Substitutions in a minibinder against a DUF7704 domain-containing protein

The target is a DUF7704 domain-containing protein.

Target sequence: MASIPLPYIAFFQWIEPFSTLAGAFYAWLKPATYLEWTHAPSAPGTSGVPVSTEVILRQLGNLFILFAINEALVLRATTDLKVWKALILGLLIADFGHLYSCYPLGLAYYYDVKSWNAMAYGNILFVYCGALTRICFLLDVGLGRPKKAKARARKSVRMITEDAPPVTPTQMNKTPAQSTRRKRQNRSA

Starting 63-residue minibinder: DKREEILEKFDKLFLKFLKLFIEAAESEAKGGSPEEEEKFAKEGIEIFIQFIKLYLEAYKEEE

Structure prediction before any mutation:
């Protein structure tokens, strides 16, 4: 049985649970800091964190803990790709929901890295990396196929294109962008 | 073998993080101080950097 590549295991079973538990610590134990790091202008200064906000943040932290435990343990308990892909698809959907939830912080929040604090790195950069990793996994990058099989799949696609004459030479002349994307994906995985 | 050695390093590093997590939570329960908070944050960042180094080691092993 082909093993799941170490980069996926390292990210899903250790790195992401680590990051998520760090977030849970602040949501549960340091709600004022959590709010300040999220959006300082609206953070409760000396008036303290409202009770309703504290409860909501603890519930968020509880879900972070649930996420970290379930991701780490379920993916350790099985190598069944159907289970892995189902869990990872759900998390990918949550990544988009999470990224969208940040829109009230302003569109610059998504790309102005010079202004980012620790929370922004966690909310945006880490989630970008996680979503990319999940997309790669769902597209079978590095999974269950030898490198020669990937090369053969590329040749098969090229053969199908060539078998669809009237030989459209323009397609044969326009390969650089896809090749560059493929190299980037392989280096990331 | 190398795969198992790398996974064992991840386990040890995660246990180091769990100990830090507990120590930080205990400090917060006792009121904490800005100096302790800064120390725990720096140690957490150091652990994250070590995770990244291990991730790169794992990636090279798959190459």
């Amino acid at each position: 049985m082909a093993s799941i590549p170490l980069p996926y295991i390292a990210f899903f079973q250790w790195i992401e649970p680590f990051s998520t538990l760090a977030g849970a610590f602040y949501a549960w134990l340091k709600p004022a800091t959590y709010l300040e790091w999220t959006h300082a202008p609206s953070a409760p200064g000396t008036s303290g964190v409202p009770v309703s906000t504290e409860v909501i943040l603890r519930q968020l932290g509880n879900l972070f803990i649930l996420f970290a435990i379930n991701e780490a343990l379920v993916l350790r308990a099985t190598t069944d790709l159907k289970v892995w892909k189902a869990l990872i698809l759900g998390l990918l959907i949550a990544d988009f929901g999470h990224l969208y939830s940040c829109y009230p912080l302003g569109l610059a929040y998504y790309y102005d890295v010079k202004s980012w604090n620790a929370m922004a790195y966690g909310n945006i950069l880490f989630v970008y990396c996680g979503a990319l990793t999940r997309i790669c996994f769902l597209l079978d990058v590095g999974l269950g196929r030898p490198k020669k099989a990937k090369a053969r799949a590329r040749k098969s696609v090229r053969m199908i294109t060539e078998d669809a004459p009237p030989v459209t030479p323009t397609q044969m002349n326009k390969t650089p962008a896809q090749s560059t994307r493929r190299k980037r994906q392989n280096r990331s995985a | 073998d190398k795969r198992e050695e790398i996974l064992e390093k991840f386990d040890k590093l995660f246990l180091k993080f769990l100990k830090l997590f507990i120590e930080a939570a205990e400090s917060e329960a006792k009121g904490g101080s800005p100096e302790e908070e800064e120390k725990f944050a720096k140690e957490g960042i150091e652990i994250f950097i070590q995770f990244i180094k291990l991730y790169l080691e794992a990636y090279k092993e798959e190459e």

All structures and binding effects described here, however plausible, are computed predictions and not measurements.

The first mutant carries A25->N in helix 1 of the binder and ranks far lower than the starting design. Binder A25 only grazes target F25 and L29, and with asparagine in its place the complex cannot be modelled with confidence. A larger, polar amide may be hard to accommodate beside these nonpolar side chains, which offer it no good hydrogen-bond partner. The starting design remains the incumbent, the best design so far and the one on which the next mutant is built.

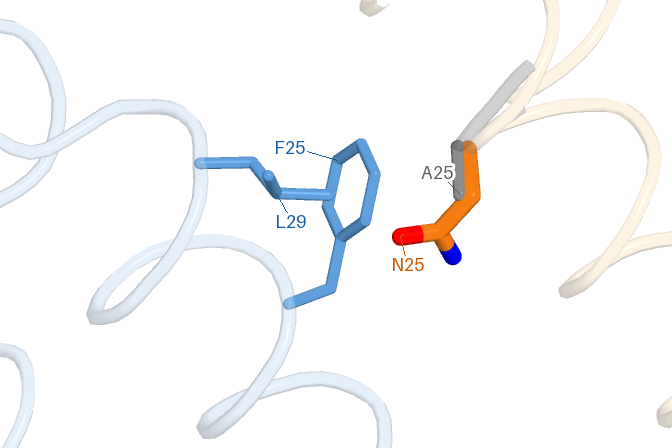
Binder A25->N beside target F25 and L29, with the old side chain in gray, the new one in orange and the target residues in blue. These views use one predicted model apiece and draw its polar contacts as dashes; the description keeps to bonds found in a majority of the models.

With E28->F, further along helix 1, predicted binding is greatly reduced. Binder E28 lies against target L29 and K30 and forms a salt bridge with the lysine, whereas the mutant has no reliable placement on the target. Phenylalanine removes the negative charge and adds a bulky, rigid ring, and this mutant alone cannot show which matters more. The incumbent stands.

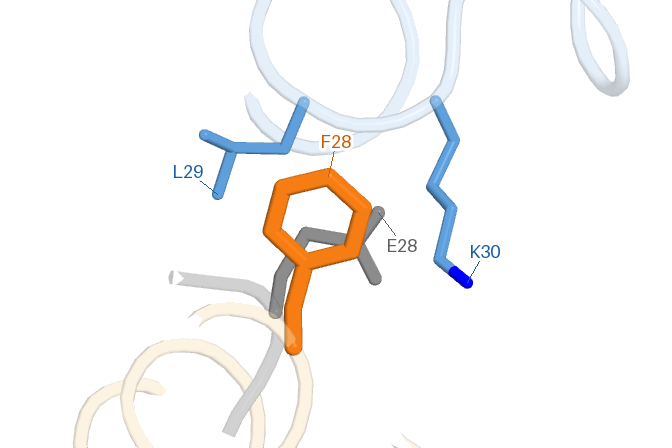
Binder E28->F with target L29 and K30.

The combination F14->M + F48->I + E62->Q is expected to reduce affinity sharply. In the incumbent, binder F14 rests against target W14, P17 and F18, and binder F48 meets target F18 from helix 2. Binder E62 lies along target P5, L6 and P7 and hydrogen-bonds to the L6 backbone. The mutant yields no dependable bound structure. Removing two aromatic rings from around target F18 is a plausible cause, but the three substitutions cannot be judged separately, and none is kept.

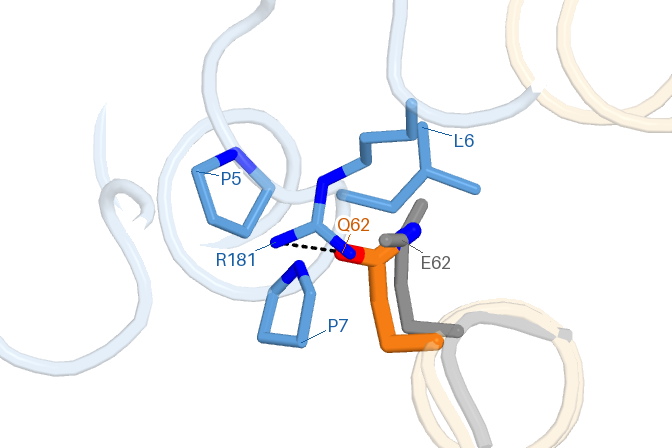
Binder E62->Q with target P5, L6 and P7.

Y55->E, in helix 2, ranks far below the incumbent and is discarded. The glutamate still reaches target P7 and I15, as the tyrosine does. Elsewhere, binder A58 gains a contact with target P7, while binder F14 loses target P17 and binder E61 loses target L6. Proline and isoleucine present a nonpolar surface, so the likely cost is the exchange of a broad ring for a carboxylate that prefers water. A side chain can keep its neighbours and still suit them poorly.

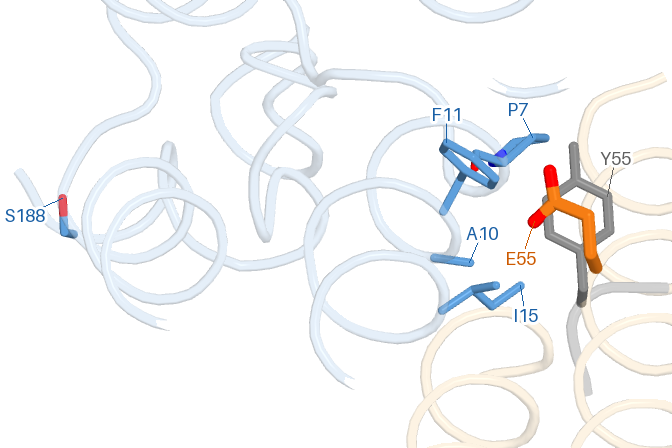
Binder Y55->E with target P7, A10, F11 and I15.

For F10->M + F51->L, one substitution in each helix, predicted binding is improved. Binder M10 keeps the contacts with target A10 and W14, although the backbone hydrogen bond to W14 is absent. Binder F51 touches target W14, I15 and F18, whereas the smaller L51 touches only F18. Binder F48 and I52 now reach target I15, and binder E61 loses target L6. Slimmer aliphatic side chains may let helix 2 settle more comfortably around target I15, though neither substitution can be credited alone. Both are carried forward in the new incumbent.

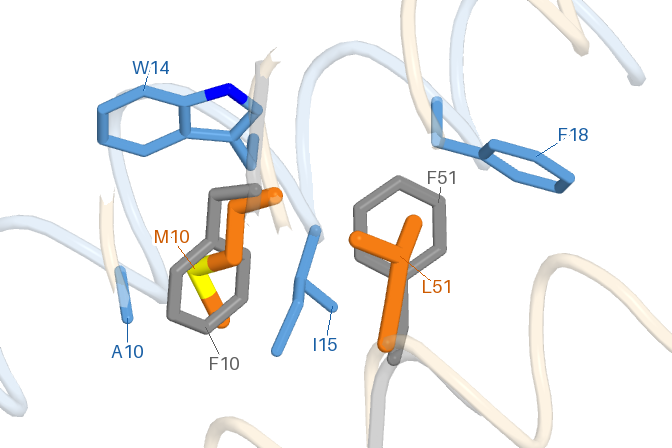
Binder F10->M + F51->L with target A10, W14, I15 and F18.

The mutant F14->Y + E28->D ranks lower than this incumbent. Binder F14, which in this background contacts target W14, P17, F18 and L21, becomes a tyrosine that hydrogen-bonds to the backbone of W14 and F18. It stays against those residues but loses P17 and L21. Binder D28 retains both the contact and the salt bridge with target K30. Satisfying the new hydroxyl may draw the ring away from part of its nonpolar site, although a cost from the shorter aspartate cannot be excluded. Neither substitution is retained.

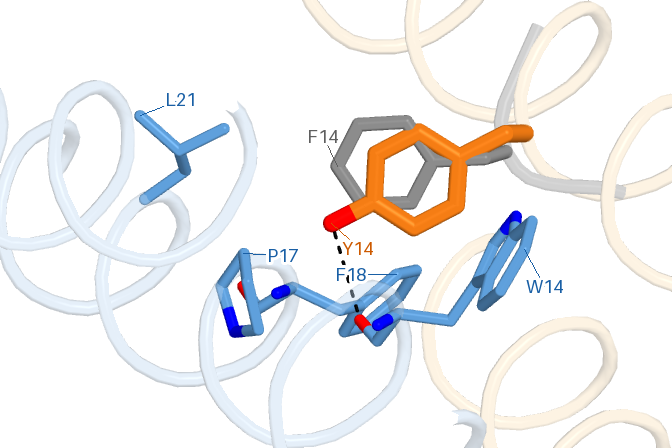
Binder F14->Y with target W14, P17, F18 and L21.

At adjacent positions in helix 2, I47->F + F48->Y greatly reduces predicted binding. In the incumbent, binder I47 contacts target F18, and binder F48 contacts target I15 and F18. No trustworthy complex emerges for the mutant, so its contacts are unknown. Both substitutions add bulk near the same target ring, and one adds a polar hydroxyl, which suggests crowding or unfavorable burial. The incumbent is unchanged.

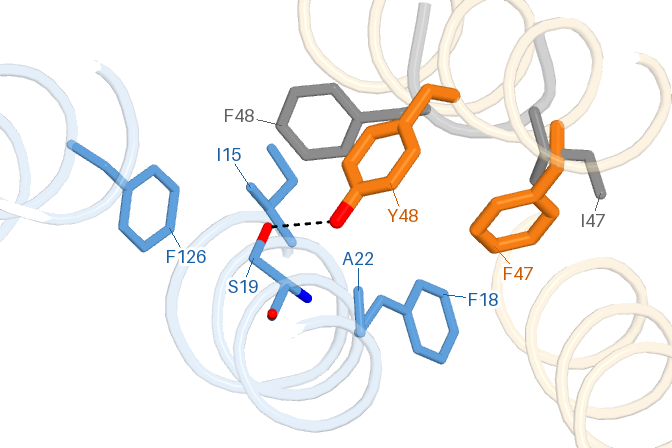
Binder I47->F + F48->Y with target I15, F18, S19, A22 and F126.

A large loss of affinity is expected from M10->F + L51->M. The restored binder F10 contacts target I15 as well as A10 and W14, and binder M51 reaches target I15 in addition to F18. Meanwhile, binder F48 and I52 both lose target I15, and F48 picks up target F126. One reading is that positions 10 and 51 now occupy the space around target I15 at the expense of better-fitting partners. The pair is not adopted, even though each substituted residue touches more of the target.

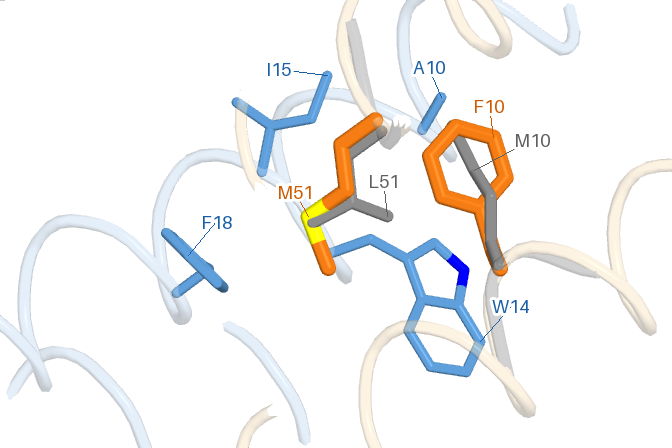
Binder M10->F + L51->M with target A10, W14, I15 and F18.

On its own, M10->V ranks far lower than the incumbent. Binder M10 lies against target A10 and W14, while the valine mutant cannot be positioned on the target with any certainty. Valine is also hydrophobic, but it is short, branched next to the backbone and less favorable in a helix. It probably cannot fill the space that methionine reaches, and M10 stays.

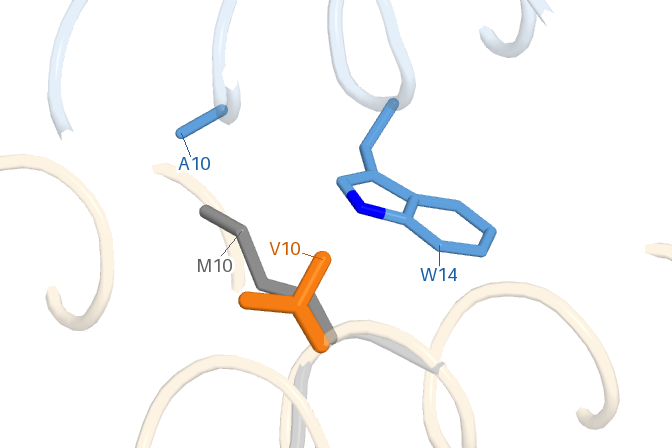
Binder M10->V with target A10 and W14.

Predicted binding is reduced by A24->E + L51->M. Binder E24 keeps the alanine's contact with target F25, and binder M51 again adds target I15 to F18 as binder F48 loses I15. Other contacts shift too: binder M10 gains target I15, binder F40 gains target F25, and binder F17 trades target L21 for A22. The cost could come from a charge beside an aromatic ring or from the rearrangement around target I15. Since the earlier M51 mutant fares worse, its F10 may have added a penalty there. The incumbent keeps A24 and L51.

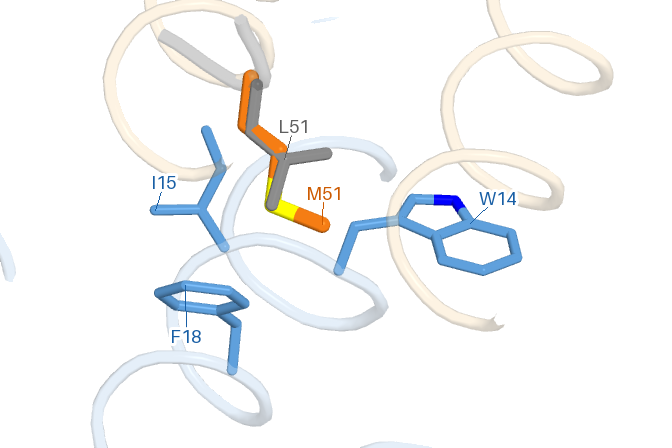
Binder L51->M with target W14, I15 and F18.

The single substitution M10->Y is expected to reduce affinity greatly and is not kept. Tyrosine still contacts target A10 and W14, but binder F14 loses target L21 and binder F48 loses target I15. The large ring appears to disturb the fit of both binder helices. Together with the valine result, this suggests that binder position 10 needs length and flexibility without aromatic bulk.

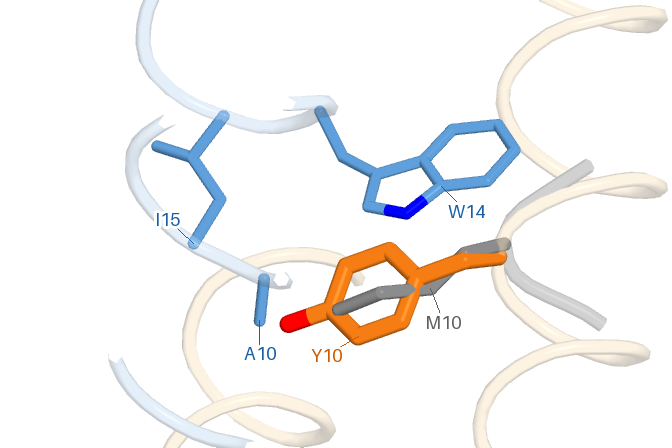
Binder M10->Y with target A10, W14 and I15.

The mutant M10->F + G44->A + L51->F ranks much lower than the incumbent. It amounts to the starting design with alanine at position 44, and both phenylalanines resume their original contacts, including the backbone hydrogen bond between binder F10 and target W14. Binder A44, like the glycine, only brushes target F18. Binder F48 and I52 lose target I15, and binder F14 loses target L21. This supports the idea that the two rings hinder packing by their neighbours, though the added methyl group may also contribute. All three substitutions are dropped.

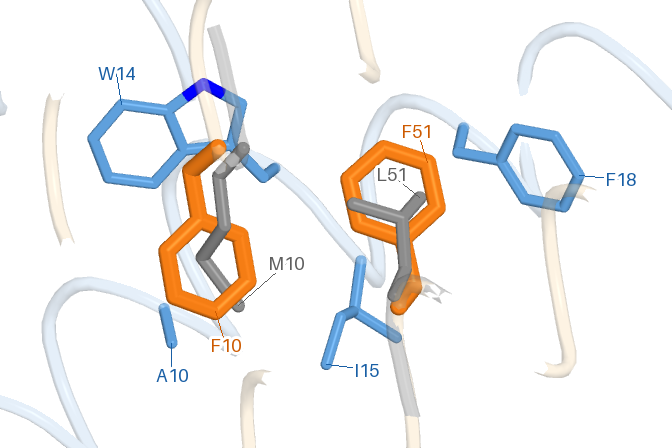
Binder M10->F + L51->F with target A10, W14, I15 and F18.

With L7->M, near the start of helix 1, predicted binding is improved. In the incumbent, binder L7 contacts only target L6, whereas M7 extends to target W14 as well. Binder D11 also recovers the hydrogen bond to target W14 seen in the starting design and gains a salt bridge with target R76. The longer, unbranched side chain may seat this end of the helix against the tryptophan and so position the aspartate for its polar partners. This mutant becomes the incumbent.

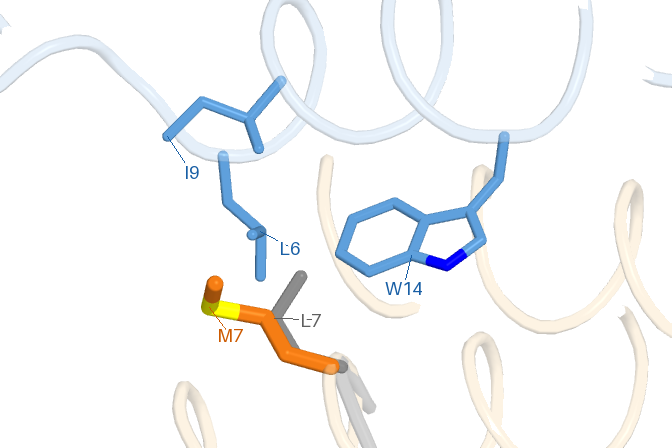
Binder L7->M with target L6, I9 and W14.

The combination E28->I + Y59->V + E63->Q is expected to enhance affinity. Binder I28 gives up the salt bridge with target K30 but still lies against that residue and gains target F25. Binder V59 keeps the tyrosine's contact with target P7, and the terminal binder residue 63 makes no lasting contact in either form. Added nonpolar packing at position 28 is a reasonable explanation, but no mutant isolates it. Because that position's salt bridge is dispensable here, the earlier E28->F result more likely reflects the size or shape of the ring than the lost charge. All three substitutions are carried forward.

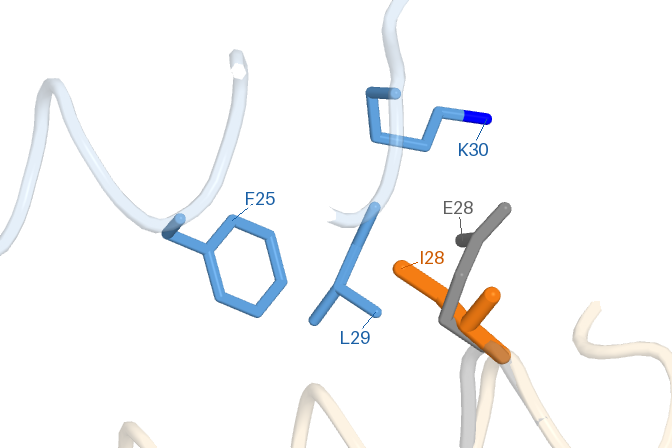
Binder E28->I with target F25, L29 and K30.

Against that incumbent, M7->L + M10->L + F17->N ranks far lower. Binder L7 loses target W14, and binder D11 loses its hydrogen bond to target W14 and its salt bridge with target R76, reversing the gains seen with L7->M. Binder L10 keeps target A10 and W14. Binder F17 spans target F18 and L21, but the smaller, polar N17 reaches only F18. In addition, binder F14 loses target P17 and binder L51 gains target I15. Packing seems to loosen along much of helix 1, although the loss cannot be assigned to one substitution, and none is kept.

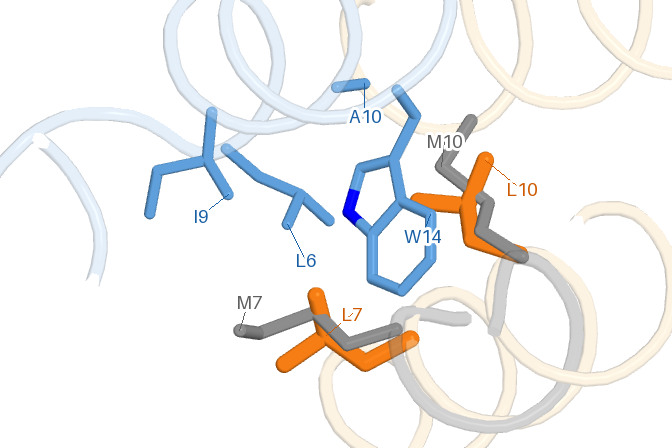
Binder M7->L + M10->L with target L6, I9, A10 and W14.

The best design overall therefore carries L7->M + F10->M + E28->I + F51->L + Y59->V + E63->Q. It ranks far higher than the starting design, and its interface is predicted with confidence.

Final sequence: DKREEIMEKMDKLFLKFLKLFIEAAESIAKGGSPEEEEKFAKEGIEIFIQLIKLYLEAVKEEQ

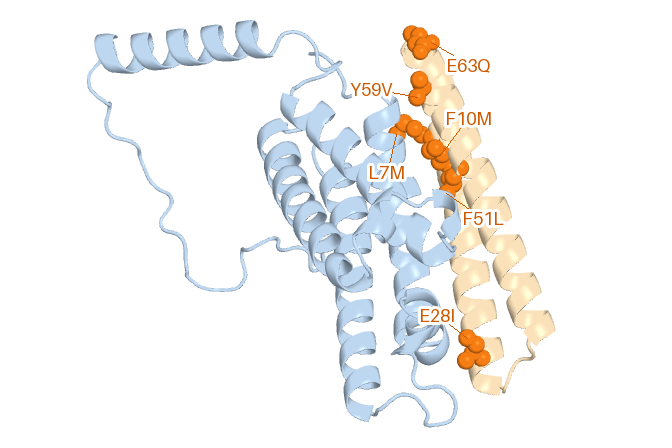
The whole final complex, with the target in pale blue, the binder in pale orange and the side chains that differ from the start as orange spheres.

The predictions favor a binder whose two helices present a largely nonpolar face to target W14, I15, F18, L21 and F25. Binder F14, F17 and F21 form an aromatic row on helix 1, while binder I47, F48, I52 and Y55 cover target F18, I15 and P7 from helix 2. Among these, slimmer side chains are preferred: methionine at binder positions 7 and 10 beside target W14, and leucine at 51, in combination with M10, beside target F18. Near target F25, the favored design has alanine at binder positions 24 and 25 and isoleucine at 28.

Polar contacts border this face. Binder R3 and E62 hydrogen-bond to the backbone of target I4 and L6 respectively, binder D11 engages target W14 and R76, and binder E37 pairs with target K30, although none of these binder residues is tested alone.

The predictions disfavor valine or tyrosine at binder position 10, asparagine at 25, phenylalanine at 28 and glutamate at 55. Less directly, the combined mutants argue against replacing binder F14, F17 or F48 and against enlarging I47. Across the site, they favor a close fit of nonpolar side chains over extra bulk or added hydrogen bonds within the hydrophobic face.